User: The target is a putative auto-transporter adhesin head GIN domain-containing protein from Sphingomonadaceae.

Target sequence: MRSLLIALSALPLIACNGDATVGSKSGTVIEAQGSGNARTYSARDFARIELRGADDIEVSTGGDFSVRAEGDAEILDKLEIRIDGDRLIVGRKDRSGWNWGSDDDGDVRILVSMPAIRSGTLAGSGDLTINRTQGDFDGELAGSGDMTVGILQGGRGAFSLAGSGTIAASGQIDRIDLSIAGSGNFDAPGLNAGAADINIAGSGDVRALVNGDASVSILGSGDVDLGANARCKVSKMGSGEVRCGNVS

Starting nanobody, numbered sequentially along the chain: EVQLVESGGGLVQPGGSLRLSCAASGFVSNIKLMGWFRQAPGQEREFVALILKKSGNKDYSDSAKGRFTISRDNAKNTVYLQMNSLKPEDTGVYFCAAFLPRRRYDPGGPYYYWGQGTQVTVSS

Predicted starting complex, target first:
Amino acid sequence: MRSLLIALSALPLIACNGDATVGSKSGTVIEAQGSGNARTYSARDFARIELRGADDIEVSTGGDFSVRAEGDAEILDKLEIRIDGDRLIVGRKDRSGWNWGSDDDGDVRILVSMPAIRSGTLAGSGDLTINRTQGDFDGELAGSGDMTVGILQGGRGAFSLAGSGTIAASGQIDRIDLSIAGSGNFDAPGLNAGAADINIAGSGDVRALVNGDASVSILGSGDVDLGANARCKVSKMGSGEVRCGNVS
Amino acid sequence: EVQLVESGGGLVQPGGSLRLSCAASGFVSNIKLMGWFRQAPGQEREFVALILKKSGNKDYSDSAKGRFTISRDNAKNTVYLQMNSLKPEDTGVYFCAAFLPRRRYDPGGPYYYWGQGTQVTVSS
Repeated sequence: MRSLLIALSALPLIACNGDATVGSKSGTVIEAQGSGNARTYSARDFARIELRGADDIEVSTGGDFSVRAEGDAEILDKLEIRIDGDRLIVGRKDRSGWNWGSDDDGDVRILVSMPAIRSGTLAGSGDLTINRTQGDFDGELAGSGDMTVGILQGGRGAFSLAGSGTIAASGQIDRIDLSIAGSGNFDAPGLNAGAADINIAGSGDVRALVNGDASVSILGSGDVDLGANARCKVSKMGSGEVRCGNVS
Repeated sequence: EVQLVESGGGLVQPGGSLRLSCAASGFVSNIKLMGWFRQAPGQEREFVALILKKSGNKDYSDSAKGRFTISRDNAKNTVYLQMNSLKPEDTGVYFCAAFLPRRRYDPGGPYYYWGQGTQVTVSS
């Protein structure tokens, strides 16, 4: 049997999920308004943020809807902001005439205000920063970027991390549901939760404070520290360590 | 690394005011947000206020809204908390915090930086 099925070197295809975006572009493009070093986007009624690529987003909850970007006009012209249902999708336009030599590393600030956020999705190497959530929150990170949530407040925090990026948070919630595939970290030593279900495949690390029951499953060498009040049930294969107040 | 130094705490009567300061130094360019937390004896640290680095947008706990104001002076890398109409239940140690992605500037350093705290006591 040939390794042609291994020519699922379509795995480079998966790594080039940028190609998949051609077939997955959905929703309505929101036209930029303004010129020079500032743009505004008339987007509203979203509850979910999706960041694709290497740009950064700062999200402020608790206020009215606002979407704006500031920075180098050449970079701003490359931004594409779409709305699909209740999801705001931030990325860059499909390139034609790819320009490697420009190295457009100029700063771009993408600033989003919204009343409340239900999910943040980060696909790539950019950073997604959120000041505060209320109630259930879903965080999804695929790649090497960082997701920061200043304050998680109430409800269930559900997190999925694939790659080498970091999800960081603090606050108080009822439970953590967390899956890590790879070497990325869930770094939340200031997050208190009433319960947790944690699954790690790889070498990623988890820190949080759990004041109740936790289920921890590790395949690999990742470490988990849930603090002195956690009552943990641990299933591990590999050299990872689990620190809890009570382990069974 | 980032160092945070708080000042401005003290003893004050109910209804009084205090202004806390937090000076940040070191690798401050990668800070994503800063905030104030407080801790009464025997209690967990409690969110008070935060400010987003890029927009300057501010957020407050319910107990702080209307009485406290967070602000910043970017030239001095300093964040302030103006506390008005202080109540005995505001008594505690107030900590400044800075939130940074760990791997971007110091892979061995902490993800959250805290100051040492400044005591605020509200009593007659």

Expert: All the structures and effects on binding here are a model's predictions, plausible perhaps, but not measurements.

User: What do the nanobody mutations Ser55Val and Tyr112Trp do together?

Expert: They are predicted to be strongly deleterious. In the starting design, Ser55 in CDR2 hydrogen-bonds to target Glu58, and Tyr112 in CDR3 rests on target Pro189. The variant cannot be placed reliably on the target. Losing the serine hydroxyl or adding tryptophan's bulk could be responsible. The starting design remains the reference, the best so far, on which each step builds.

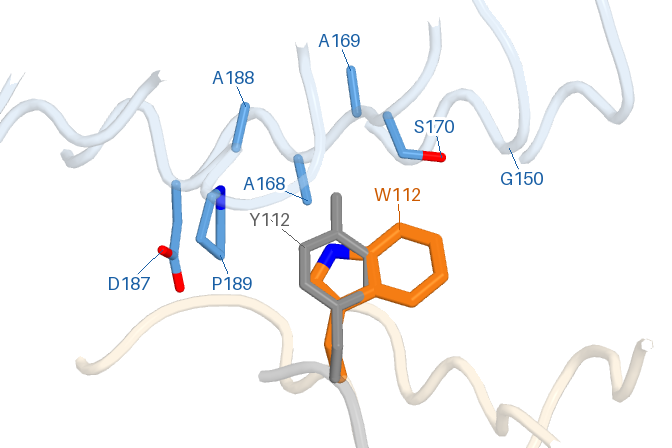
Tyr112Trp overlaid on the earlier pose near target Asp187 and Pro189, with the old side chain gray, the new one orange and target residues blue. Throughout, dashed lines are the polar contacts of just the one model drawn; only those that persist from model to model count as bonds in the text.

User: What about Lys53Leu with Tyr111Ala?

Expert: This pair is predicted to be about neutral and is not kept. In CDR2, position 53 goes from a backbone hydrogen bond with target Glu58 to a glancing contact, and the neighboring Lys54 loses its backbone bond to target Arg109. In CDR3, Tyr111's packing against target Ala168 and Asp187 gives way to a backbone hydrogen bond with Asp187, which may offset the losses.

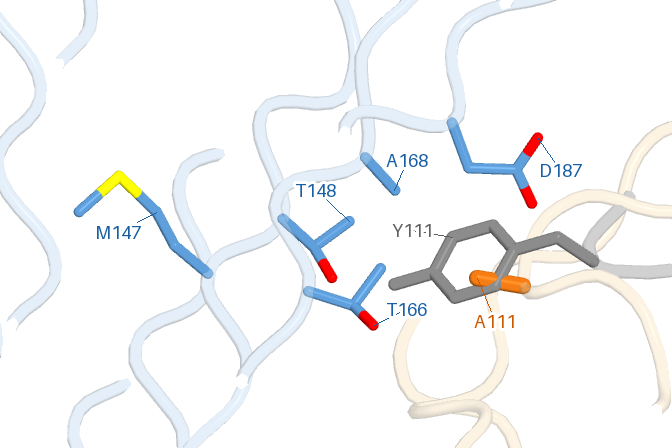
Tyr111Ala beside target Thr166, Ala168 and Asp187.

User: And Leu52Asp alone?

Expert: The prediction is strongly deleterious, so the reference stays. Leu52 in CDR2 lies against target Glu58, Ser60 and Asn131, and with aspartate no dependable binding pose emerges. The mutation probably sacrifices packing while bringing a negative charge close to that glutamate.

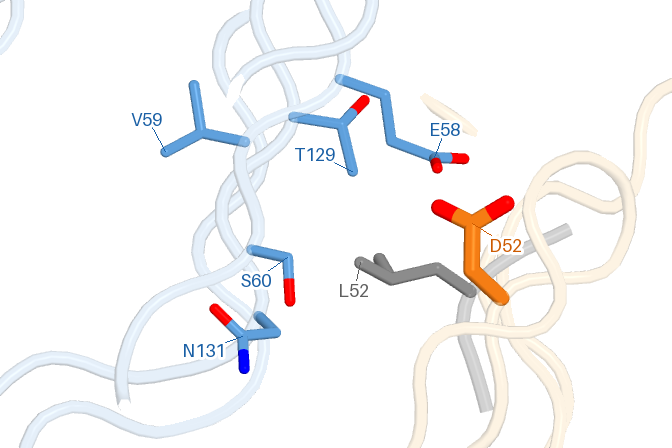
Leu52Asp overlaid on the earlier pose near target Glu58, Ser60 and Asn131.

User: How do Lys54Ile and Tyr111Thr fare?

Expert: They are predicted to be beneficial, and both enter the reference. Position 54 gives up a salt bridge to target Asp56 and a backbone bond to target Arg109. Isoleucine keeps the contacts with target Glu58 and adds packing on target Arg109 and Leu111, whose hydrocarbon portions suit a nonpolar neighbor. Thr111 preserves tyrosine's packing on target Ala168 and Asp187 and adds a hydrogen bond to the latter. Either mutation could supply the gain.

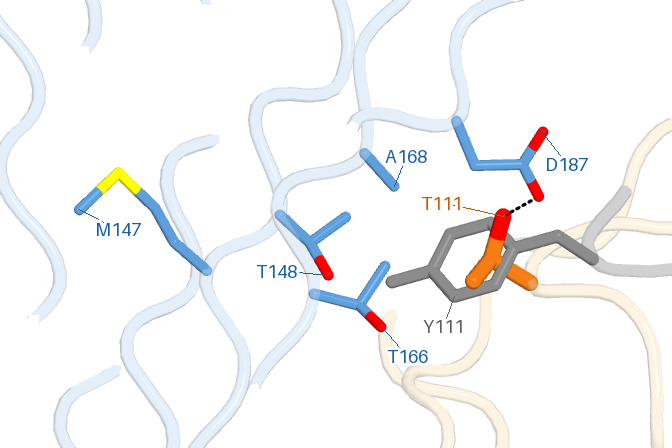
Tyr111Thr beside target Ala168 and Asp187.

User: What happens with Leu52Asn and Lys53His?

Expert: A strongly deleterious effect is predicted, and neither is kept. The model no longer settles on a complex. Lys53 only grazes target Glu58 in the reference, whereas Leu52 fits against target Glu58, Ser60 and Asn131. That makes the shorter, polar asparagine the likelier cause, though this step does not isolate it.

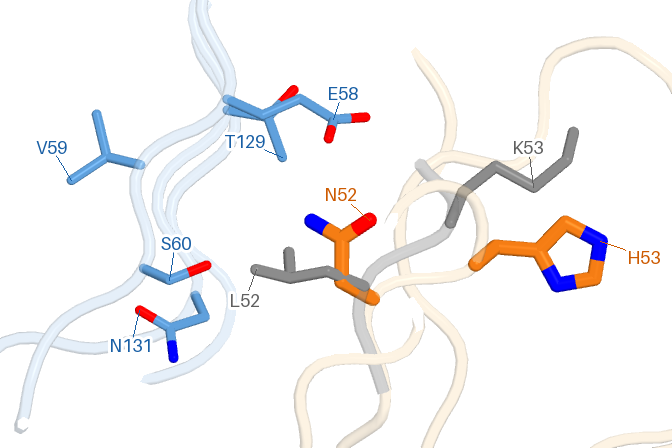
Leu52Asn and Lys53His near target Glu58, Ser60 and Asn131.

User: What about Leu52Ile with Pro101Asp?

Expert: This step is also predicted to be strongly deleterious, leaving the pose uncertain and the reference unchanged. Pro101 in CDR3 sits against target Asp146, so an aspartate there may be repelled. Isoleucine is as hydrophobic as leucine, but it branches closer to the backbone and may fit position 52 less well.

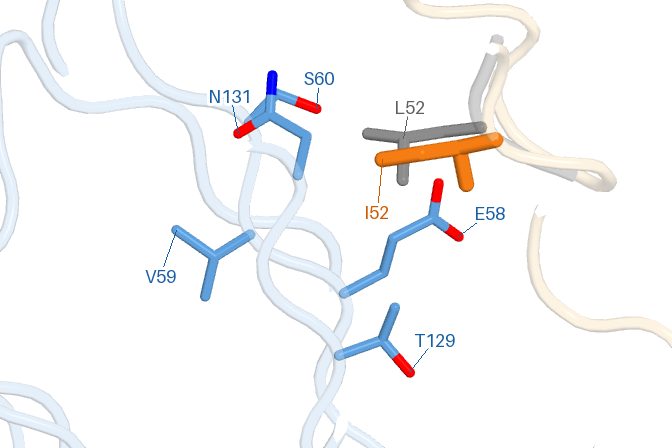
Leu52Ile near target Glu58, Ser60 and Asn131.

User: And Pro101Ser by itself?

Expert: Serine is predicted to be beneficial and joins the reference. Where proline simply rests on target Asp146, Ser101 hydrogen-bonds to target Asp127 and Asp146. A small, uncharged hydrogen-bond donor seems well matched to this acidic patch. Elsewhere in the loop, the nanobody's Phe99 gains packing on target Ala168 and Ala169 as Thr111 loses its packing on Ala168, so a loop adjustment may contribute too.

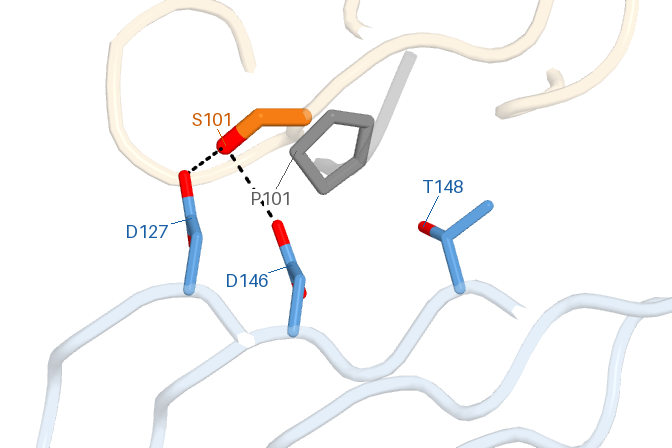
Pro101Ser with target Asp127, Asp146 and Thr148.

User: What do Arg103Lys and Thr111Arg do?

Expert: Together they are predicted to be beneficial, and both carry forward. Arg103 in CDR3 has salt bridges to target Asp56 and Asp107 and a backbone bond to target Asp146. Lysine retains only the Asp56 bridge among these, and lies against target Asp127.

Arg111 keeps the backbone bond to target Asp187, drops threonine's other bond there, and reaches along target Thr166 and Asp146, making a hydrogen bond and a salt bridge respectively. The nanobody's Lys32 also gains a bridge to target Asp56, and its Tyr112 a backbone bond to target Asp187. Better placement of positive charge over an acidic surface is a plausible explanation for the pair.

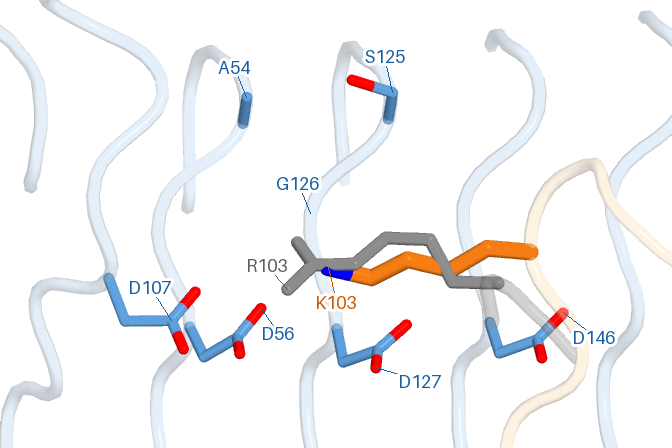
Arg103Lys among target Asp56, Asp107, Asp127 and Asp146.

User: How about Asp59Tyr and Gly108Leu?

Expert: They are predicted to be strongly deleterious and are dropped. Asp59 in CDR2 hydrogen-bonds to target Asn131 and forms a salt bridge with target Arg132, while Gly108 in CDR3 just brushes target Asn185. The variant has no trustworthy pose. Tyrosine cannot replace the charge pair, and leucine may crowd or stiffen the loop.

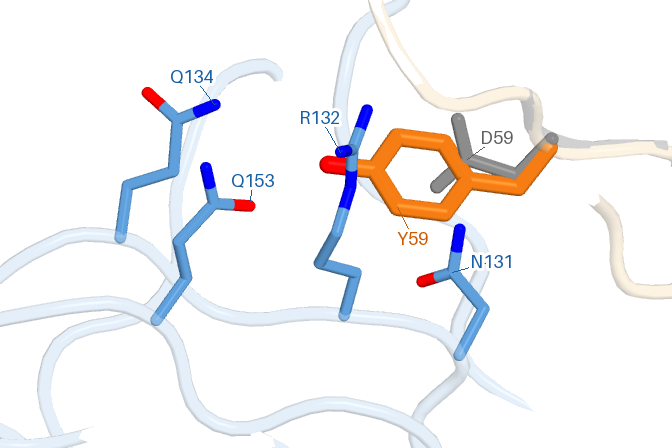
Asp59Tyr overlaid on the earlier pose near target Asn131 and Arg132.

User: What is the effect of Lys32Arg with Arg111Ala?

Expert: The predicted effect is deleterious, so the reference holds. Lys32 in CDR1 bridges target Asp56 and Asp127; arginine keeps only the Asp127 bridge and leans on target Thr129. Ala111 retains the backbone bond to target Asp187 but cannot reach target Asp146 or Thr166. The nanobody's Ser101, Tyr112 and Trp114 lose contacts as well. Each mutation removes a charge pair, so both may contribute.

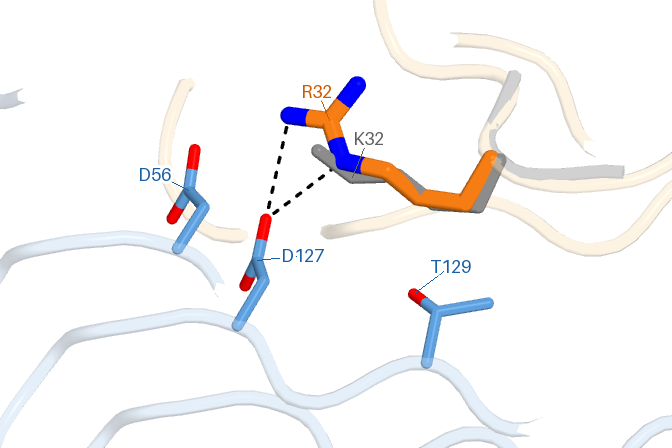
Lys32Arg with target Asp56, Asp127 and Thr129.

User: And Phe99Leu with Arg111Ala?

Expert: This combination is predicted to be deleterious too, and is set aside. Phe99 in CDR3 spreads across target Thr148, Gly150, Ala168 and Ala169, while leucine reaches only Thr148. Ala111 again forfeits the links to target Asp146 and Thr166. New hydrogen bonds, from Lys103 to the backbone of target Ser125 and from Tyr112 to target Ser170, apparently do not compensate.

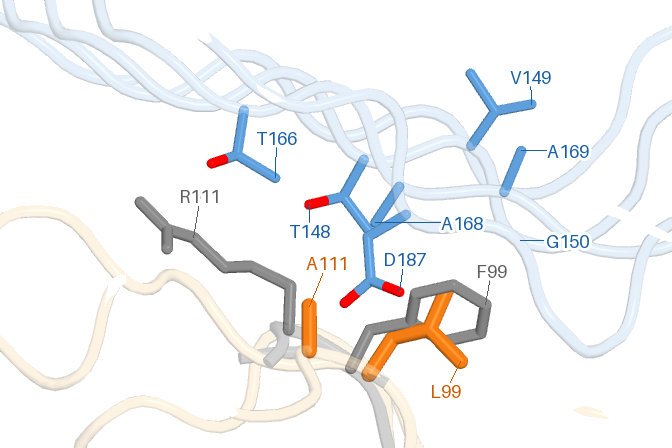
Phe99Leu and Arg111Ala near target Thr148, Thr166, Ala168 and Asp187.

User: What about Leu33Ile and Tyr112Phe?

Expert: The pair is predicted to be beneficial and becomes part of the reference. In CDR1, position 33 shifts its packing from target Gly150 to target Thr129 and Thr148, whose methyl groups may suit isoleucine. Phe112 keeps the backbone bond to target Asp187 and the packing on target Pro189, but loses contact with target Gly190. The tyrosine hydroxyl looks dispensable, although the gain cannot be assigned to either mutation.

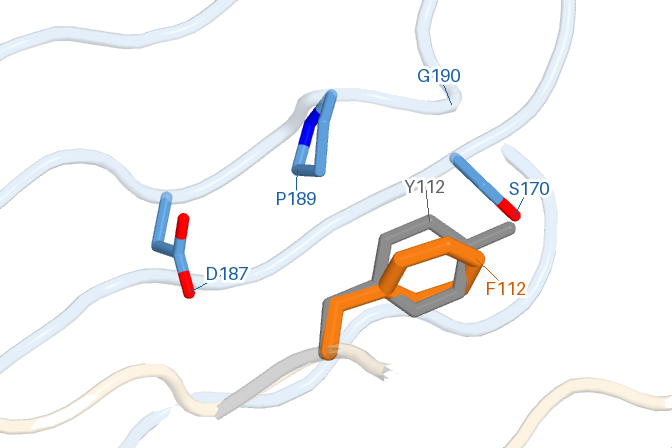
Tyr112Phe beside target Asp187, Pro189 and Gly190.

User: What does Phe99Leu do alone?

Expert: It is predicted to be deleterious, so phenylalanine stays. Leucine again holds on to target Thr148 and loses target Gly150, Ala168 and Ala169. This time the cost belongs to position 99, and it suggests that these small residues are best covered by a broad, flat ring.

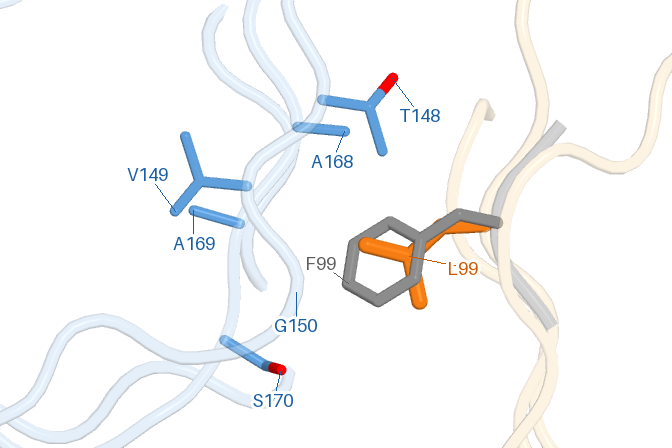
Phe99Leu with target Thr148, Gly150, Ala168 and Ala169.

User: And Leu50Gly?

Expert: Glycine is predicted to be strongly deleterious and is not adopted. Leu50 in CDR2 rests against target Asn131, whereas glycine makes no lasting contact, and the nanobody's Asp59 also loses its hydrogen bond to that asparagine. The leucine may therefore support a neighboring interaction as well as its own, and glycine may loosen the nanobody's strand.

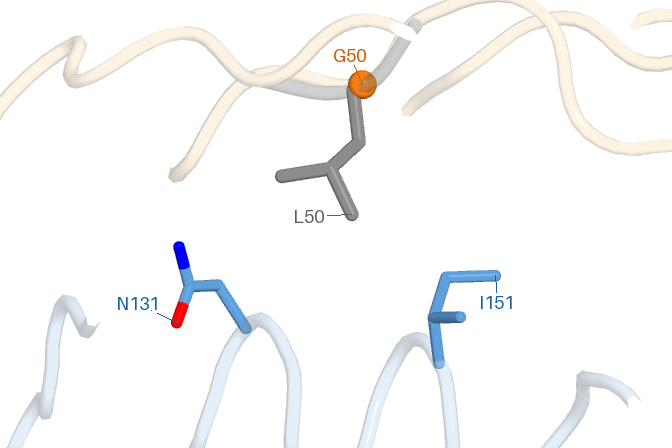
Leu50Gly near target Asn131 and Ile151.

User: How do Asp59Gln and Lys103Tyr fare?

Expert: They are predicted to be deleterious, and the reference stands. Gln59 lies against target Asn131 and Arg132 and bonds to the backbone of target Thr61, but lacks aspartate's hydrogen bond to Asn131 and salt bridge to Arg132. Lys103, which now bridges target Asp56 and Asp127, gives way to a tyrosine with no stable contact. Ser101 also loses its bond to target Asp127. The missing charge pairs probably outweigh Leu50's added packing on target Gly150 and Ile151.

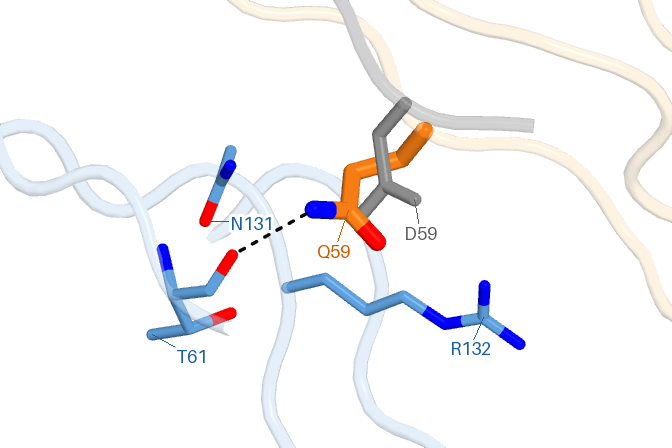
Asp59Gln with target Thr61, Asn131 and Arg132.

User: What happens with Ile33Tyr and Leu50Tyr?

Expert: The step is predicted to be strongly deleterious and is discarded. Ile33 already meets target Thr129 and Thr148, and Leu50 meets target Asn131, so there may be no room for larger rings. With no convincing pose for the variant, crowding remains an inference.

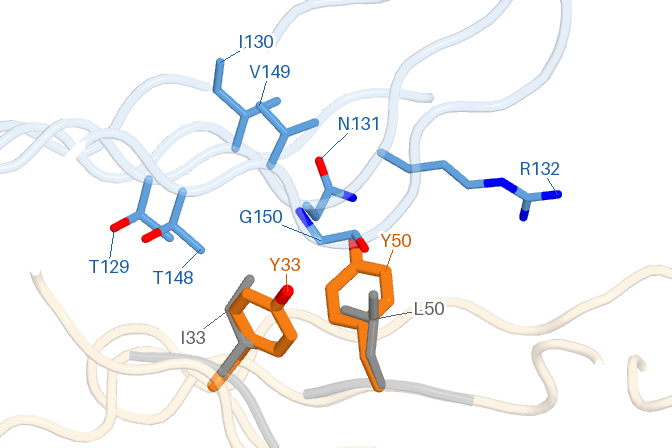
Ile33Tyr and Leu50Tyr overlaid on the earlier pose near target Thr129, Asn131 and Thr148.

User: What about Leu52Arg with Phe99Leu?

Expert: The prediction is strongly deleterious, with no reliable placement on the target, and neither is kept. Phe99Leu alone is less damaging and still yields a pose, which points to Arg52 for the additional harm. Although target Glu58 offers an opposite charge, arginine may be too long for the space leucine fills beside target Ser60 and Asn131.

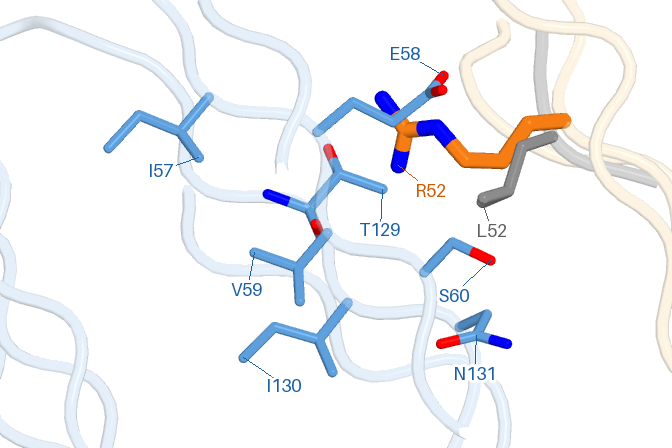
Leu52Arg overlaid on the earlier pose near target Glu58, Ser60 and Asn131.

User: Which design is best overall?

Expert: It is the reference carrying Leu33Ile, Lys54Ile, Pro101Ser, Arg103Lys, Tyr111Arg and Tyr112Phe. It is predicted to be far better than the starting nanobody, and its interface is modelled with confidence.

Final sequence: EVQLVESGGGLVQPGGSLRLSCAASGFVSNIKIMGWFRQAPGQEREFVALILKISGNKDYSDSAKGRFTISRDNAKNTVYLQMNSLKPEDTGVYFCAAFLSRKRYDPGGPRFYWGQGTQVTVSS

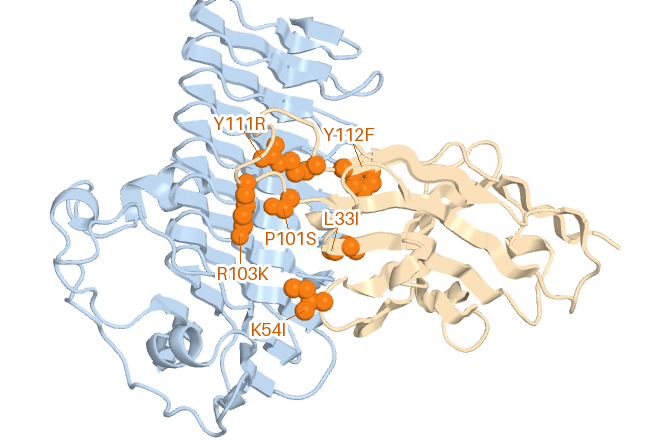
The whole final complex, with the target pale blue, the nanobody pale orange and the side chains that differ from the start as orange spheres.

User: So what does this target want from a binder?

Expert: The predictions favor positive charges and hydrogen-bond donors over the acidic patch of target Asp56, Asp127 and Asp146. The nanobody supplies these through Lys32, Lys103, Arg111 and Ser101, with the clearest evidence for the serine. Opposite target Arg132 the preference reverses, and the negative Asp59 appears to suit.

Across the target's strands, the predictions favor closely fitted nonpolar side chains on the nanobody: leucines at 50 and 52 and an aromatic ring at 99, each supported by a single mutation. Paired mutations also support Ile33, Ile54 and Phe112. The nanobody's Ser55 and Asn57 add hydrogen bonds to target Glu58 and Ser60, and its framework Phe37 and Phe47, never varied, cover target Ile151.

The predictions disfavor replacing Leu52, removing the side chain at 50 or shrinking Phe99. With less certainty, because the mutations come in pairs, they also argue against an acid at 101, bulky rings at 33 and 50, and giving up the salt bridges at 59, 103 and 111.